Target, UPF0102 protein BXY53_2477 from Dichotomicrobium thermohalophilum: MGQLMLEVEESTNAVNPGNNQSSALRTRKRRKAPSSYLKGIDAEAIAAQILQRKGFRLLDRRYRTAAGELDLVVADGQSLAFVEVKRRTSHATAGEAITVRQQIRMTGAAEIWLQEHPEYADRDITFDAVLICPRSAPQHIPDAFRPAA

Starting design, a 69-residue minibinder: DDEIDDKEIKKDVKALFKHLKKLDKKIKKYAKEAKKNKGKSSKKAKKKISRLLKLMSWNLRLLVELLKQ

The two are predicted to dock like this:
Amino acid sequence: MGQLMLEVEESTNAVNPGNNQSSALRTRKRRKAPSSYLKGIDAEAIAAQILQRKGFRLLDRRYRTAAGELDLVVADGQSLAFVEVKRRTSHATAGEAITVRQQIRMTGAAEIWLQEHPEYADRDITFDAVLICPRSAPQHIPDAFRPAA
Amino acid sequence: DDEIDDKEIKKDVKALFKHLKKLDKKIKKYAKEAKKNKGKSSKKAKKKISRLLKLMSWNLRLLVELLKQ
């Protein structure tokens, strides 16, 4: 059986010496282990991978508008999800839901995104979160404006 | 967290009403355009309305959930 994961050990890890490919972005006095580790994690890339493994296609990343921004835009056969990627510490935190303020900003950006992509206007729209934490598996929370209650 | 919930809920409800009002204004604008125009222009305005209605519906759903808390 093809249990090969060769592409997953992407040695792109080495690009991390610069972390930020371009720019004199101050690479890095940076190196305090916990801080540098969290700053070096591309949470959006991890979130995209998780969603792709769940069958979503990645349509857009870091979509920014004057009205707000969308970390990821993904879709499957029925749904179109606008995704907020949240980084958190290893401690569990309450409030995994998207706040109302974030929802309003995401709605503004989503309006513009949908205008540019009218072929997706018929999909069921959700606003989701993905939580990235170094000490636990990433967690996809569909429809994330509501507490789990 | 609970006391914050009470104040935050009222603040969130107010923000959502304000946002819904903005969406409604846009919908009314495009409804006028849909009525004045014909053919593809009217169809475009109607598609913009449909898009805005979905976003409005999502925000209304959030408002209902907040008011139930």

The site comprised a target helix running through Val100 to Gln115, strand residues around Ile125 and Phe127, and nearby loops. Below, Ala67 and all residues numbered 100 or higher belong to the target, and the rest to the binder. Initially, the binder's first helix lay along the target helix, while its second placed Leu55 on Thr107, Ala110 and Glu111, and Trp58 near Phe127 and Phe145. All structures, and all gains or losses in binding, were computed rather than measured.

Round 1 introduced K47S/K48M in the second helix, replacing lysines that had no persistent target contact. Predicted binding was much stronger than for the starting design, and the variant became the current lead. Ser47 rested on Ala121, Met48 lay against Leu114, Pro118 and Ala121, and the binder shifted, giving Asp12 a salt bridge to Arg101. This largely nonpolar patch probably suited methionine better than lysine, although the changes were not separated.

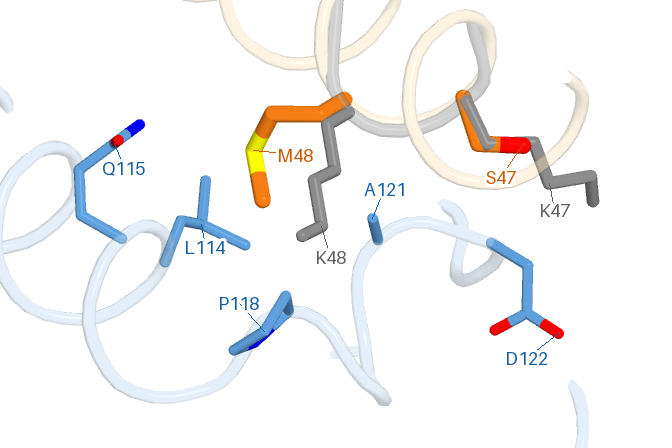
K47S/K48M near target Leu114, Pro118 and Ala121, with the old binder overlaid on the new pose, old side chains gray, new ones orange and target residues blue. Throughout, dashed lines are the polar contacts of just the one model drawn; the description keeps to bonds found in a majority of the models.

Round 2 combined K26Y/L55K. Lys26 had leaned on Gln115, and Leu55 on Ala110, Glu111 and Phe127. The predicted effect was strongly negative relative to the current lead. No reliable binding pose emerged. Burying a charge at position 55 was a plausible cause, though Tyr26 may have contributed.

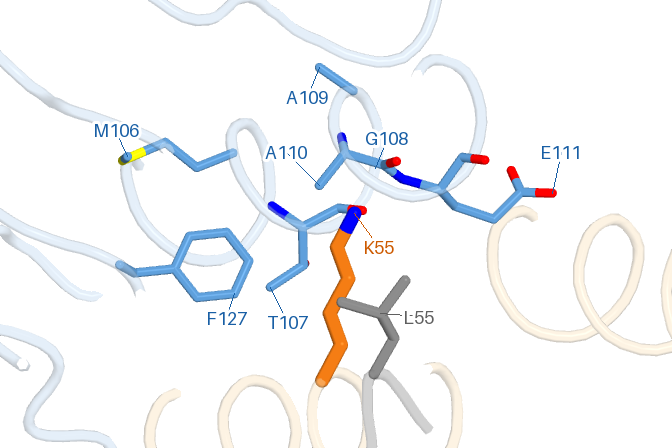
L55K overlaid on the earlier pose, near target Ala110, Glu111 and Phe127.

In round 3, H19N replaced a first-helix histidine that touched Ala67 and Gly108. The change was predicted to improve binding greatly and was carried forward. Asn19 formed a hydrogen bond to the Ile104 backbone, while Lys54 and Leu55 gained contact with Ile125, and Leu55 with Thr107. An amide probably fitted against the target helix better than the bulkier ring.

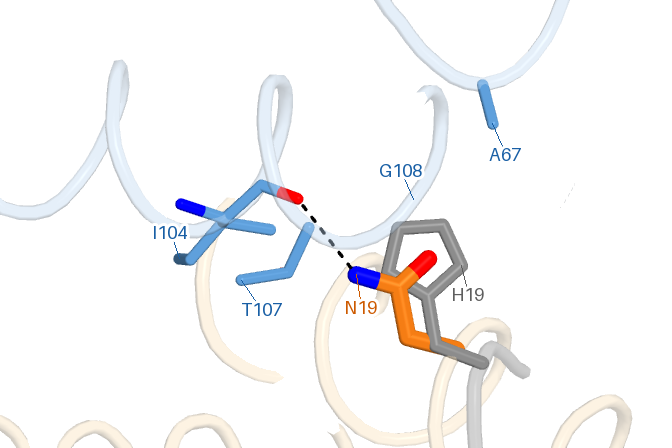
H19N beside target Ala67, Ile104, Thr107 and Gly108.

Round 4 tested D12N/A15V/Y30F, all in the first helix. Asp12 had touched Ile104 and paired with Arg101, Ala15 had grazed Ile104, and Tyr30 had hydrogen-bonded to Gln115. Predicted binding was much weaker, so the current lead was retained. Asn12 and Val15 both met Ile104, but Arg101 lost its salt bridges to position 12 and Glu8, and Phe30 only brushed Gln115. Removing the charge and the hydroxyl likely cost more than valine could return.

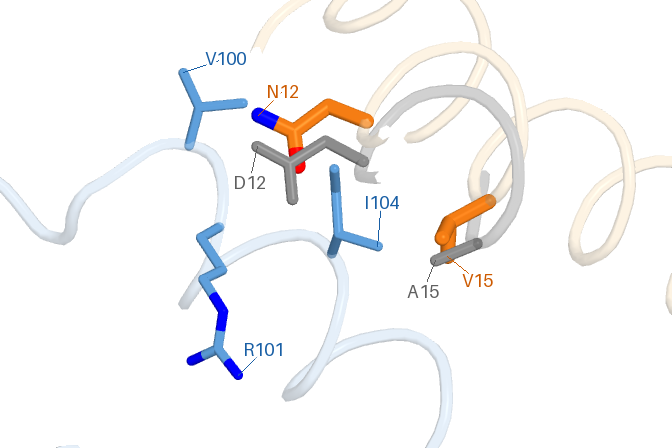
D12N/A15V beside target Val100, Arg101 and Ile104.

Round 5 paired K44Q with L55F. Lys44 had no regular partner, whereas Leu55 sat among Thr107, Ala110, Glu111, Ile125 and Phe127. The pair was expected to reduce affinity sharply and was dropped. Gln44 skimmed Pro118 and Glu119, Phe55 lost Thr107 and Ile125, and the hydrogen bonds from Asn19 and Tyr30 disappeared. The larger ring may have eased the first helix away from the target.

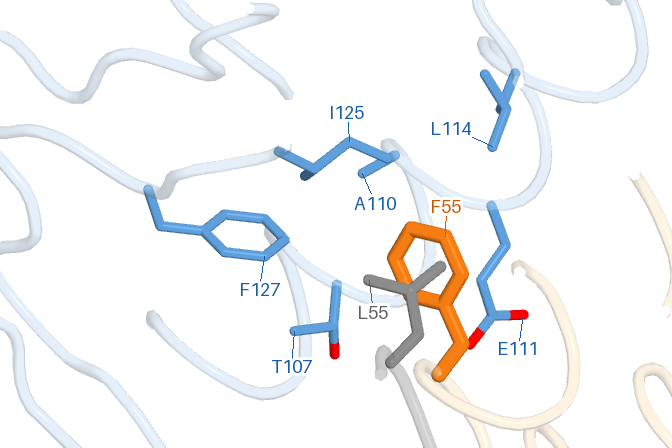
L55F among target Thr107, Ala110, Glu111, Ile125 and Phe127.

In round 6, M48L/L62Y altered both ends of the second helix's contact face. Met48 had covered Leu114, Pro118 and Ala121, and Leu62 had met Val100, Gln103 and Ile104. The changes were predicted to impair binding severely and were not kept. The complex could not be modelled with confidence. Tyrosine may have been too bulky, or branched leucine a poor substitute for flexible methionine.

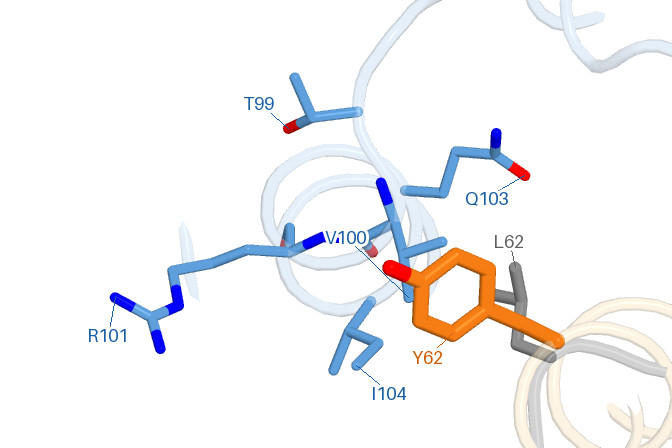
L62Y overlaid on the earlier pose, near target Val100, Gln103 and Ile104.

Round 7 applied E8A/L62F. Glu8 had held Arg101 through a salt bridge and a backbone hydrogen bond, and Leu62 had lain on Val100, Gln103 and Ile104. Predicted binding was far weaker than for the current lead. Ala8 made no lasting contact, Phe62 traded Ile104 for Phe145, and the binder moved, losing the Asp12 salt bridge and the Asn19 hydrogen bond. Together with round 6, this suggested limited room for a ring at position 62.

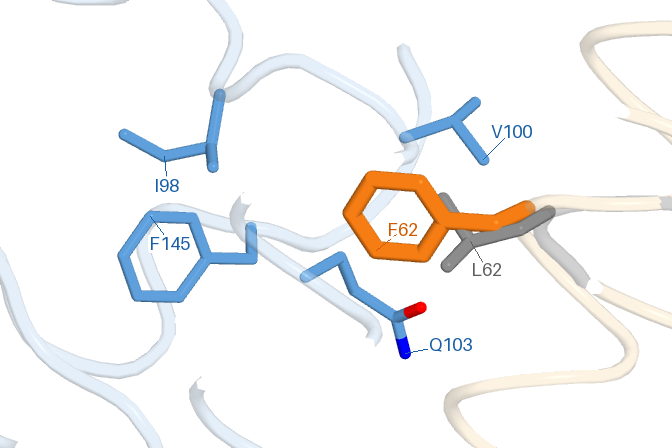
L62F near target Val100, Gln103 and Phe145, with the old binder overlaid on the new pose.

Round 8 made the single change K11E, at a first-helix lysine without a stable target contact. Predicted binding was essentially unchanged, and the current lead stood. Glu11 made only glancing contact with Arg101, while Glu8 lost its salt bridge there, which may have offset any benefit of the charge reversal.

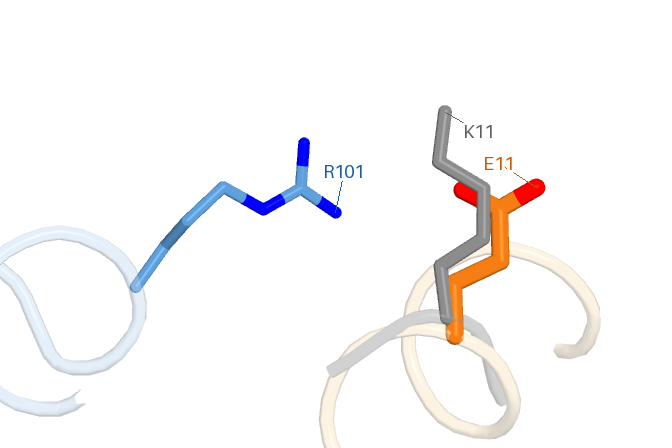
K11E beside target Arg101.

Round 9 combined L16R/W58F/E65P. Leu16 had rested on Ile104, Trp58 had covered Ile125, Phe127 and Phe145, and Glu65 had just reached Val100. The set was predicted to weaken binding greatly and was discarded. With no dependable pose, the cause remained uncertain, but a charge against Ile104 and a proline within a helix were both plausible liabilities.

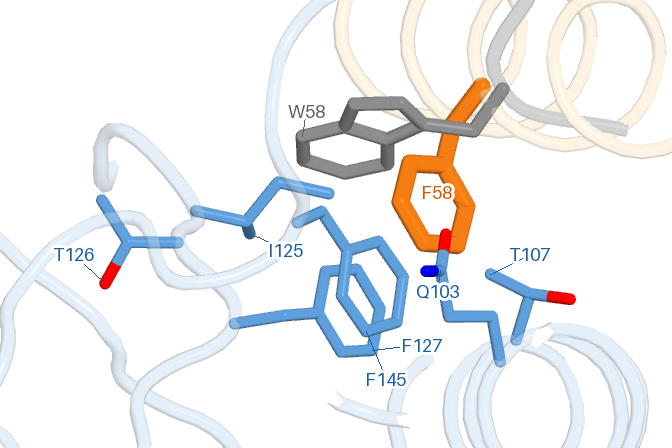
W58F overlaid on the earlier pose, near target Ile125, Phe127 and Phe145.

In round 10, S57G replaced a second-helix serine that did not consistently touch the target. The predicted effect was about neutral, and the change was not adopted. Gly57 likewise had no partner, so the side chain apparently mattered little in this design.

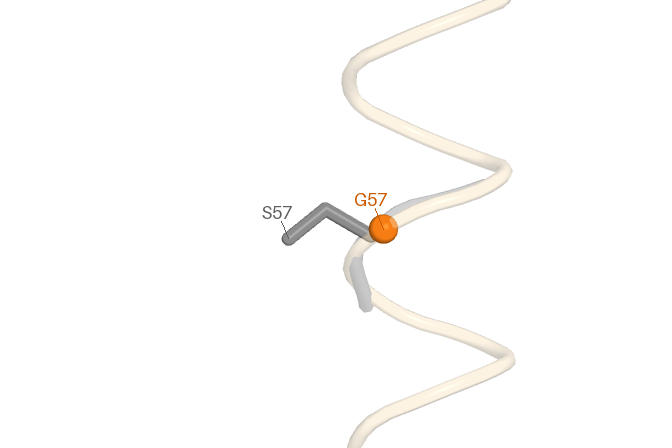
S57G, with no target residue close enough to be drawn.

Round 11 tested K22F/L52H/L55A. Lys22 had lightly touched Ala67 and Leu52 had skimmed Glu111 and Gln115, while Leu55 filled the space between the target's helix and strands. Predicted binding was much weaker, leaving the current lead in place. No credible pose was obtained. Alanine probably left that space underfilled, although the other changes could not be excluded.

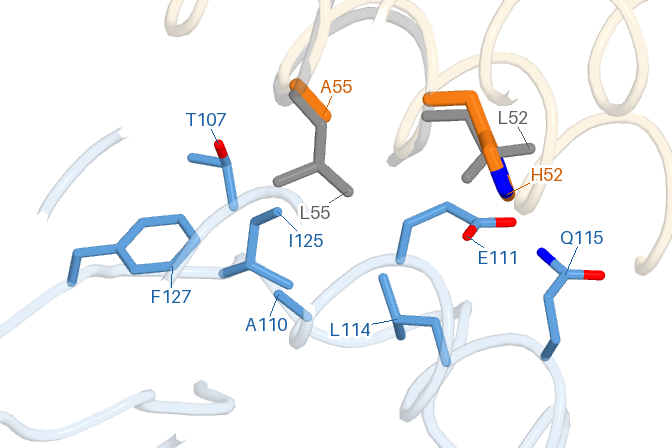
L52H/L55A overlaid on the earlier pose, near target Ala110, Glu111, Gln115 and Phe127.

Round 12 joined L55F with R61S. Leu55 had spanned Thr107 to Phe127, and Arg61 had touched Ala148 and hydrogen-bonded to the Arg146 backbone. A large reduction in affinity was expected, and the pair was set aside. Phe55 gained Leu114 but lost Phe127, Ser61 merely grazed Ala148, and the Asn19 hydrogen bond vanished. Crowding by the ring and loss of arginine's reach could both have contributed.

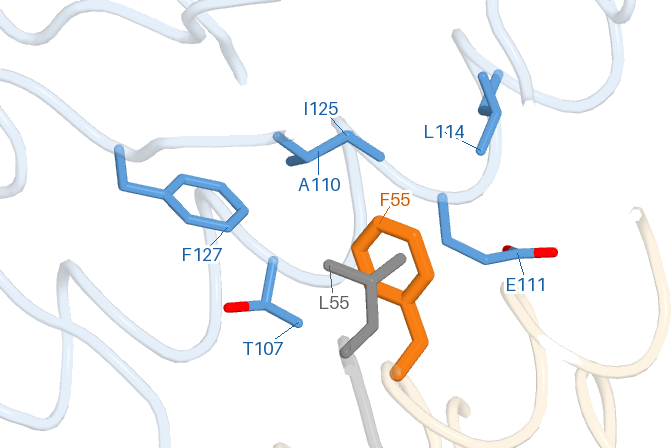
L55F among target Thr107, Ala110, Glu111, Leu114 and Ile125.

Round 13 coupled F17K with L55F. Phe17, in the first helix, had no sustained target contact, unlike the centrally placed Leu55. The predicted effect was strongly negative, and neither change was kept. Lys17 stayed clear of the target and Phe55 retained all of leucine's partners, yet Asn19 and Tyr30 lost their hydrogen bonds. The recurring loss at Asn19 suggested that the ring disturbed the neighboring helix.

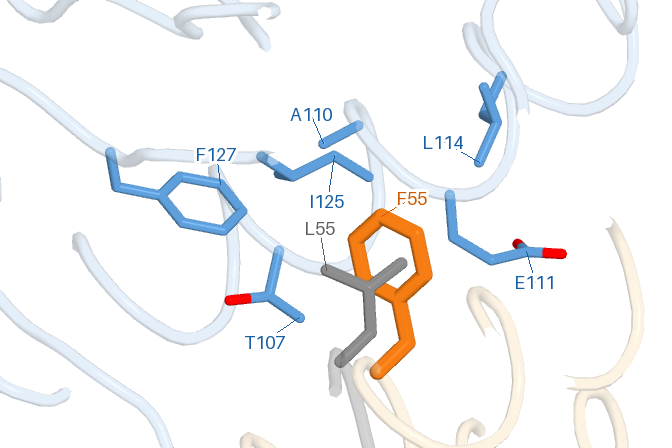
L55F beside target Thr107, Ala110, Glu111, Ile125 and Phe127.

Round 14 introduced K11E/K54Y/W58V. Lys11 had no fixed partner, Lys54 had touched Ile125 and hydrogen-bonded to its backbone, and Trp58 had lain on Ile125, Phe127 and Phe145. The combination was predicted to strengthen binding and became the current lead. Glu11 took over Glu8's salt bridge to Arg101, Tyr54 covered Ile125, Phe127 and Pro147, and Val58 met Thr107, Phe145 and Pro147. Arg51 also paired with Asp124. Since K11E alone had been neutral, the gain plausibly involved moving the aromatic ring a helical turn, with valine making room.

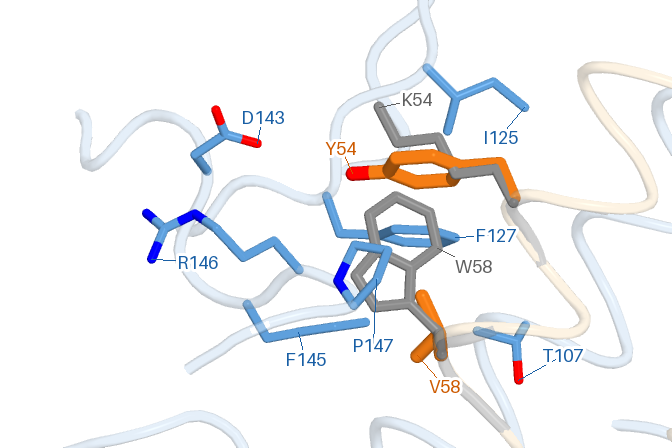
K54Y/W58V against target Thr107, Ile125, Phe127, Phe145 and Pro147.

In round 15, K44Q/L55F/L60E replaced Lys44 and Leu60, neither steadily engaged with the target, and Leu55, which now touched Ala110, Glu111 and Phe127. Predicted binding was weaker than for the current lead. Gln44 brushed the Pro118 loop, Glu60 made no contact, and Phe55 added Leu114 and Ile125, but Tyr54 and Ser57 lost Pro147. Extra bulk at position 55 may have displaced these neighbors.

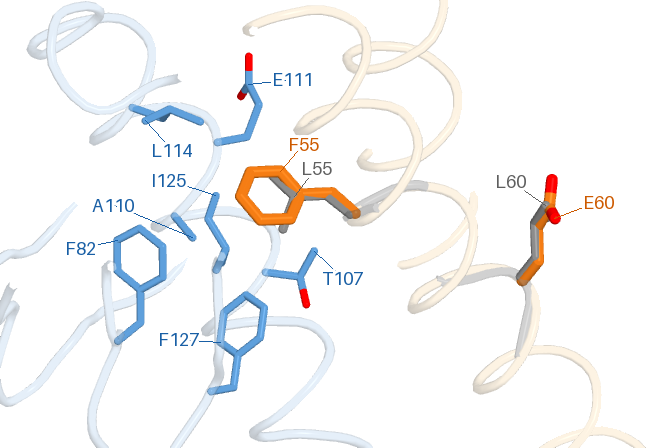
L55F/L60E, with target Ala110, Glu111, Leu114, Ile125 and Phe127.

Round 16 applied L55F/R61S to the current lead, where Leu55 met Ala110, Glu111 and Phe127, and Arg61 hydrogen-bonded to Gln103 and the Arg146 and Pro147 backbones. The pair was predicted to impair binding and was not retained. Phe55 again reached Leu114 and Ile125, while Ser61 stayed on Pro147 and bonded to the Ala148 backbone. The short serine probably could not replace arginine's bridge between the target's helix and loop.

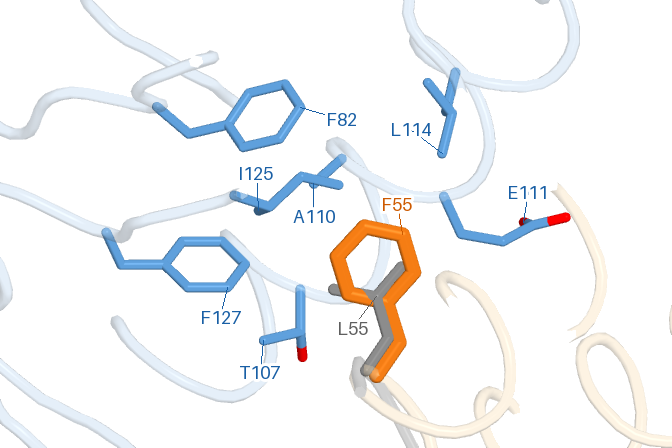
L55F near target Ala110, Glu111, Leu114, Ile125 and Phe127.

Round 17 tested E8M/N19Q/Y54F. Glu8 had by then only skimmed Arg101, Asn19 had bonded to the Ile104 backbone, and Tyr54 had covered Ile125, Phe127 and Pro147. Predicted binding was about the same, and the current lead was kept. Met8 made a backbone hydrogen bond with Arg101, Gln19 preserved the Ile104 bond and touched Gly108, and Phe54 retained tyrosine's partners, though Asn59 lost its hydrogen bond to Thr107. The amide and the ring seemed to matter more than the exact residues.

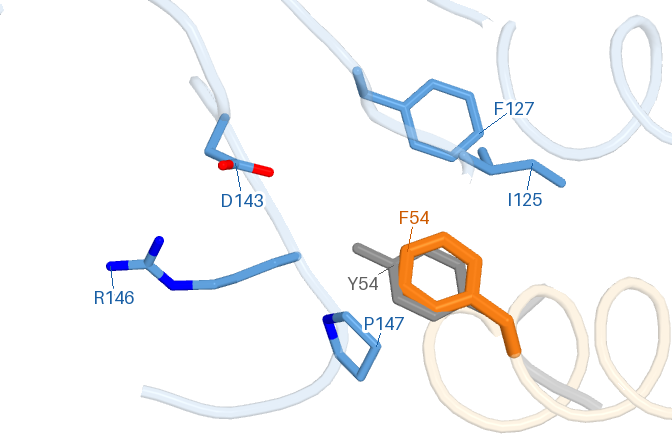
Y54F against target Ile125, Phe127 and Pro147.

In round 18, L55Q alone replaced the leucine lying on Ala110, Glu111 and Phe127. This was expected to reduce affinity greatly and was not carried forward. The variant had no trustworthy pose. Because glutamine is close to leucine in size, its polarity was the likely problem in this mostly nonpolar pocket.

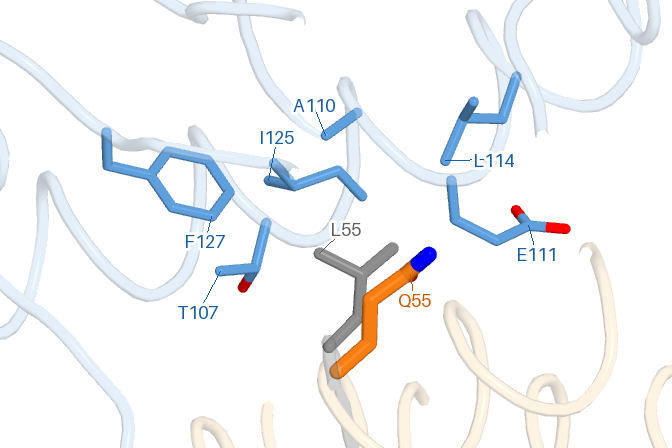
L55Q overlaid on the earlier pose, near target Ala110, Glu111 and Phe127.

Round 19 combined N19Q/L52Q/Y54F. Asn19 had bonded to the Ile104 backbone, Leu52 had grazed Glu111 and Gln115, and Tyr54 had lain across Ile125, Phe127 and Pro147. The predicted effect was negative, and the current lead remained. Gln19 kept its bond and Gln52 touched the target only lightly, but Phe54 held just Ile125, Leu55 lost Ala110, and Asn59 and Arg61 lost bonds to Thr107 and Pro147, respectively. Comparison with round 17 pointed tentatively to L52Q, although that variant also carried E8M.

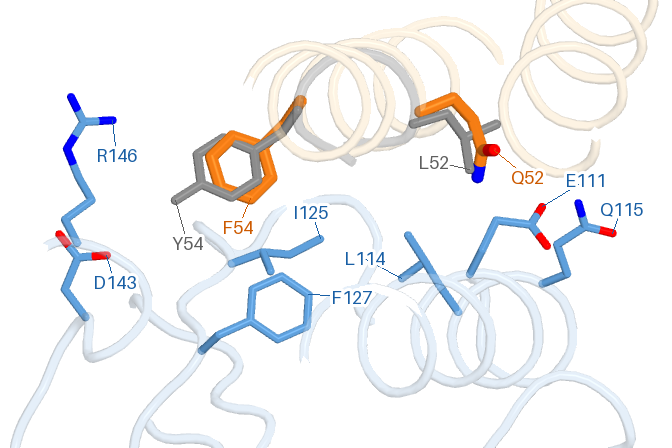
L52Q/Y54F near target Glu111, Gln115, Ile125 and Phe127.

The best design came from round 14 and carried K11E/H19N/K47S/K48M/K54Y/W58V. Its interface was modelled confidently, and its predicted binding was much stronger than at the start.

Final design: DDEIDDKEIKEDVKALFKNLKKLDKKIKKYAKEAKKNKGKSSKKAKSMISRLLYLMSVNLRLLVELLKQ

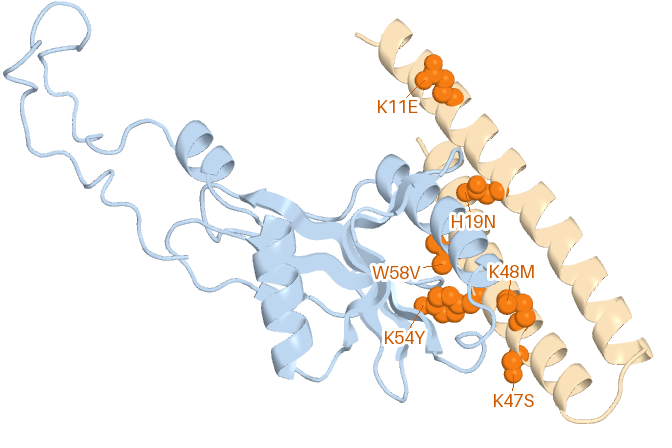
The whole final complex, with the target pale blue, the binder pale orange and side chains that differ from the start as orange spheres.

On the second helix, the predictions favored leucine at position 55, flanked by an aromatic ring at 54 over Ile125 and Phe127 and a compact nonpolar residue at 58. They also favored methionine at 48 against Leu114, Pro118 and Ala121, serine beside it at 47, and leucine at 62 on Val100 and Ile104. Arg51, Asn59 and Arg61 supplied the surrounding polar contacts. On the first helix, the preferred pattern was acidic residues at 11 and 12 facing Arg101, leucine at 16 on Ile104, an amide at 19 bonding to the Ile104 backbone, and tyrosine at 30 reaching Gln115.

The clearest thing to avoid was a polar residue at 55. Variants with a charged, small or aromatic residue there, a ring at 62, serine at 61, or the combined loss of the Asp12 charge and Tyr30 hydroxyl were also predicted to bind more weakly, although each carried other changes.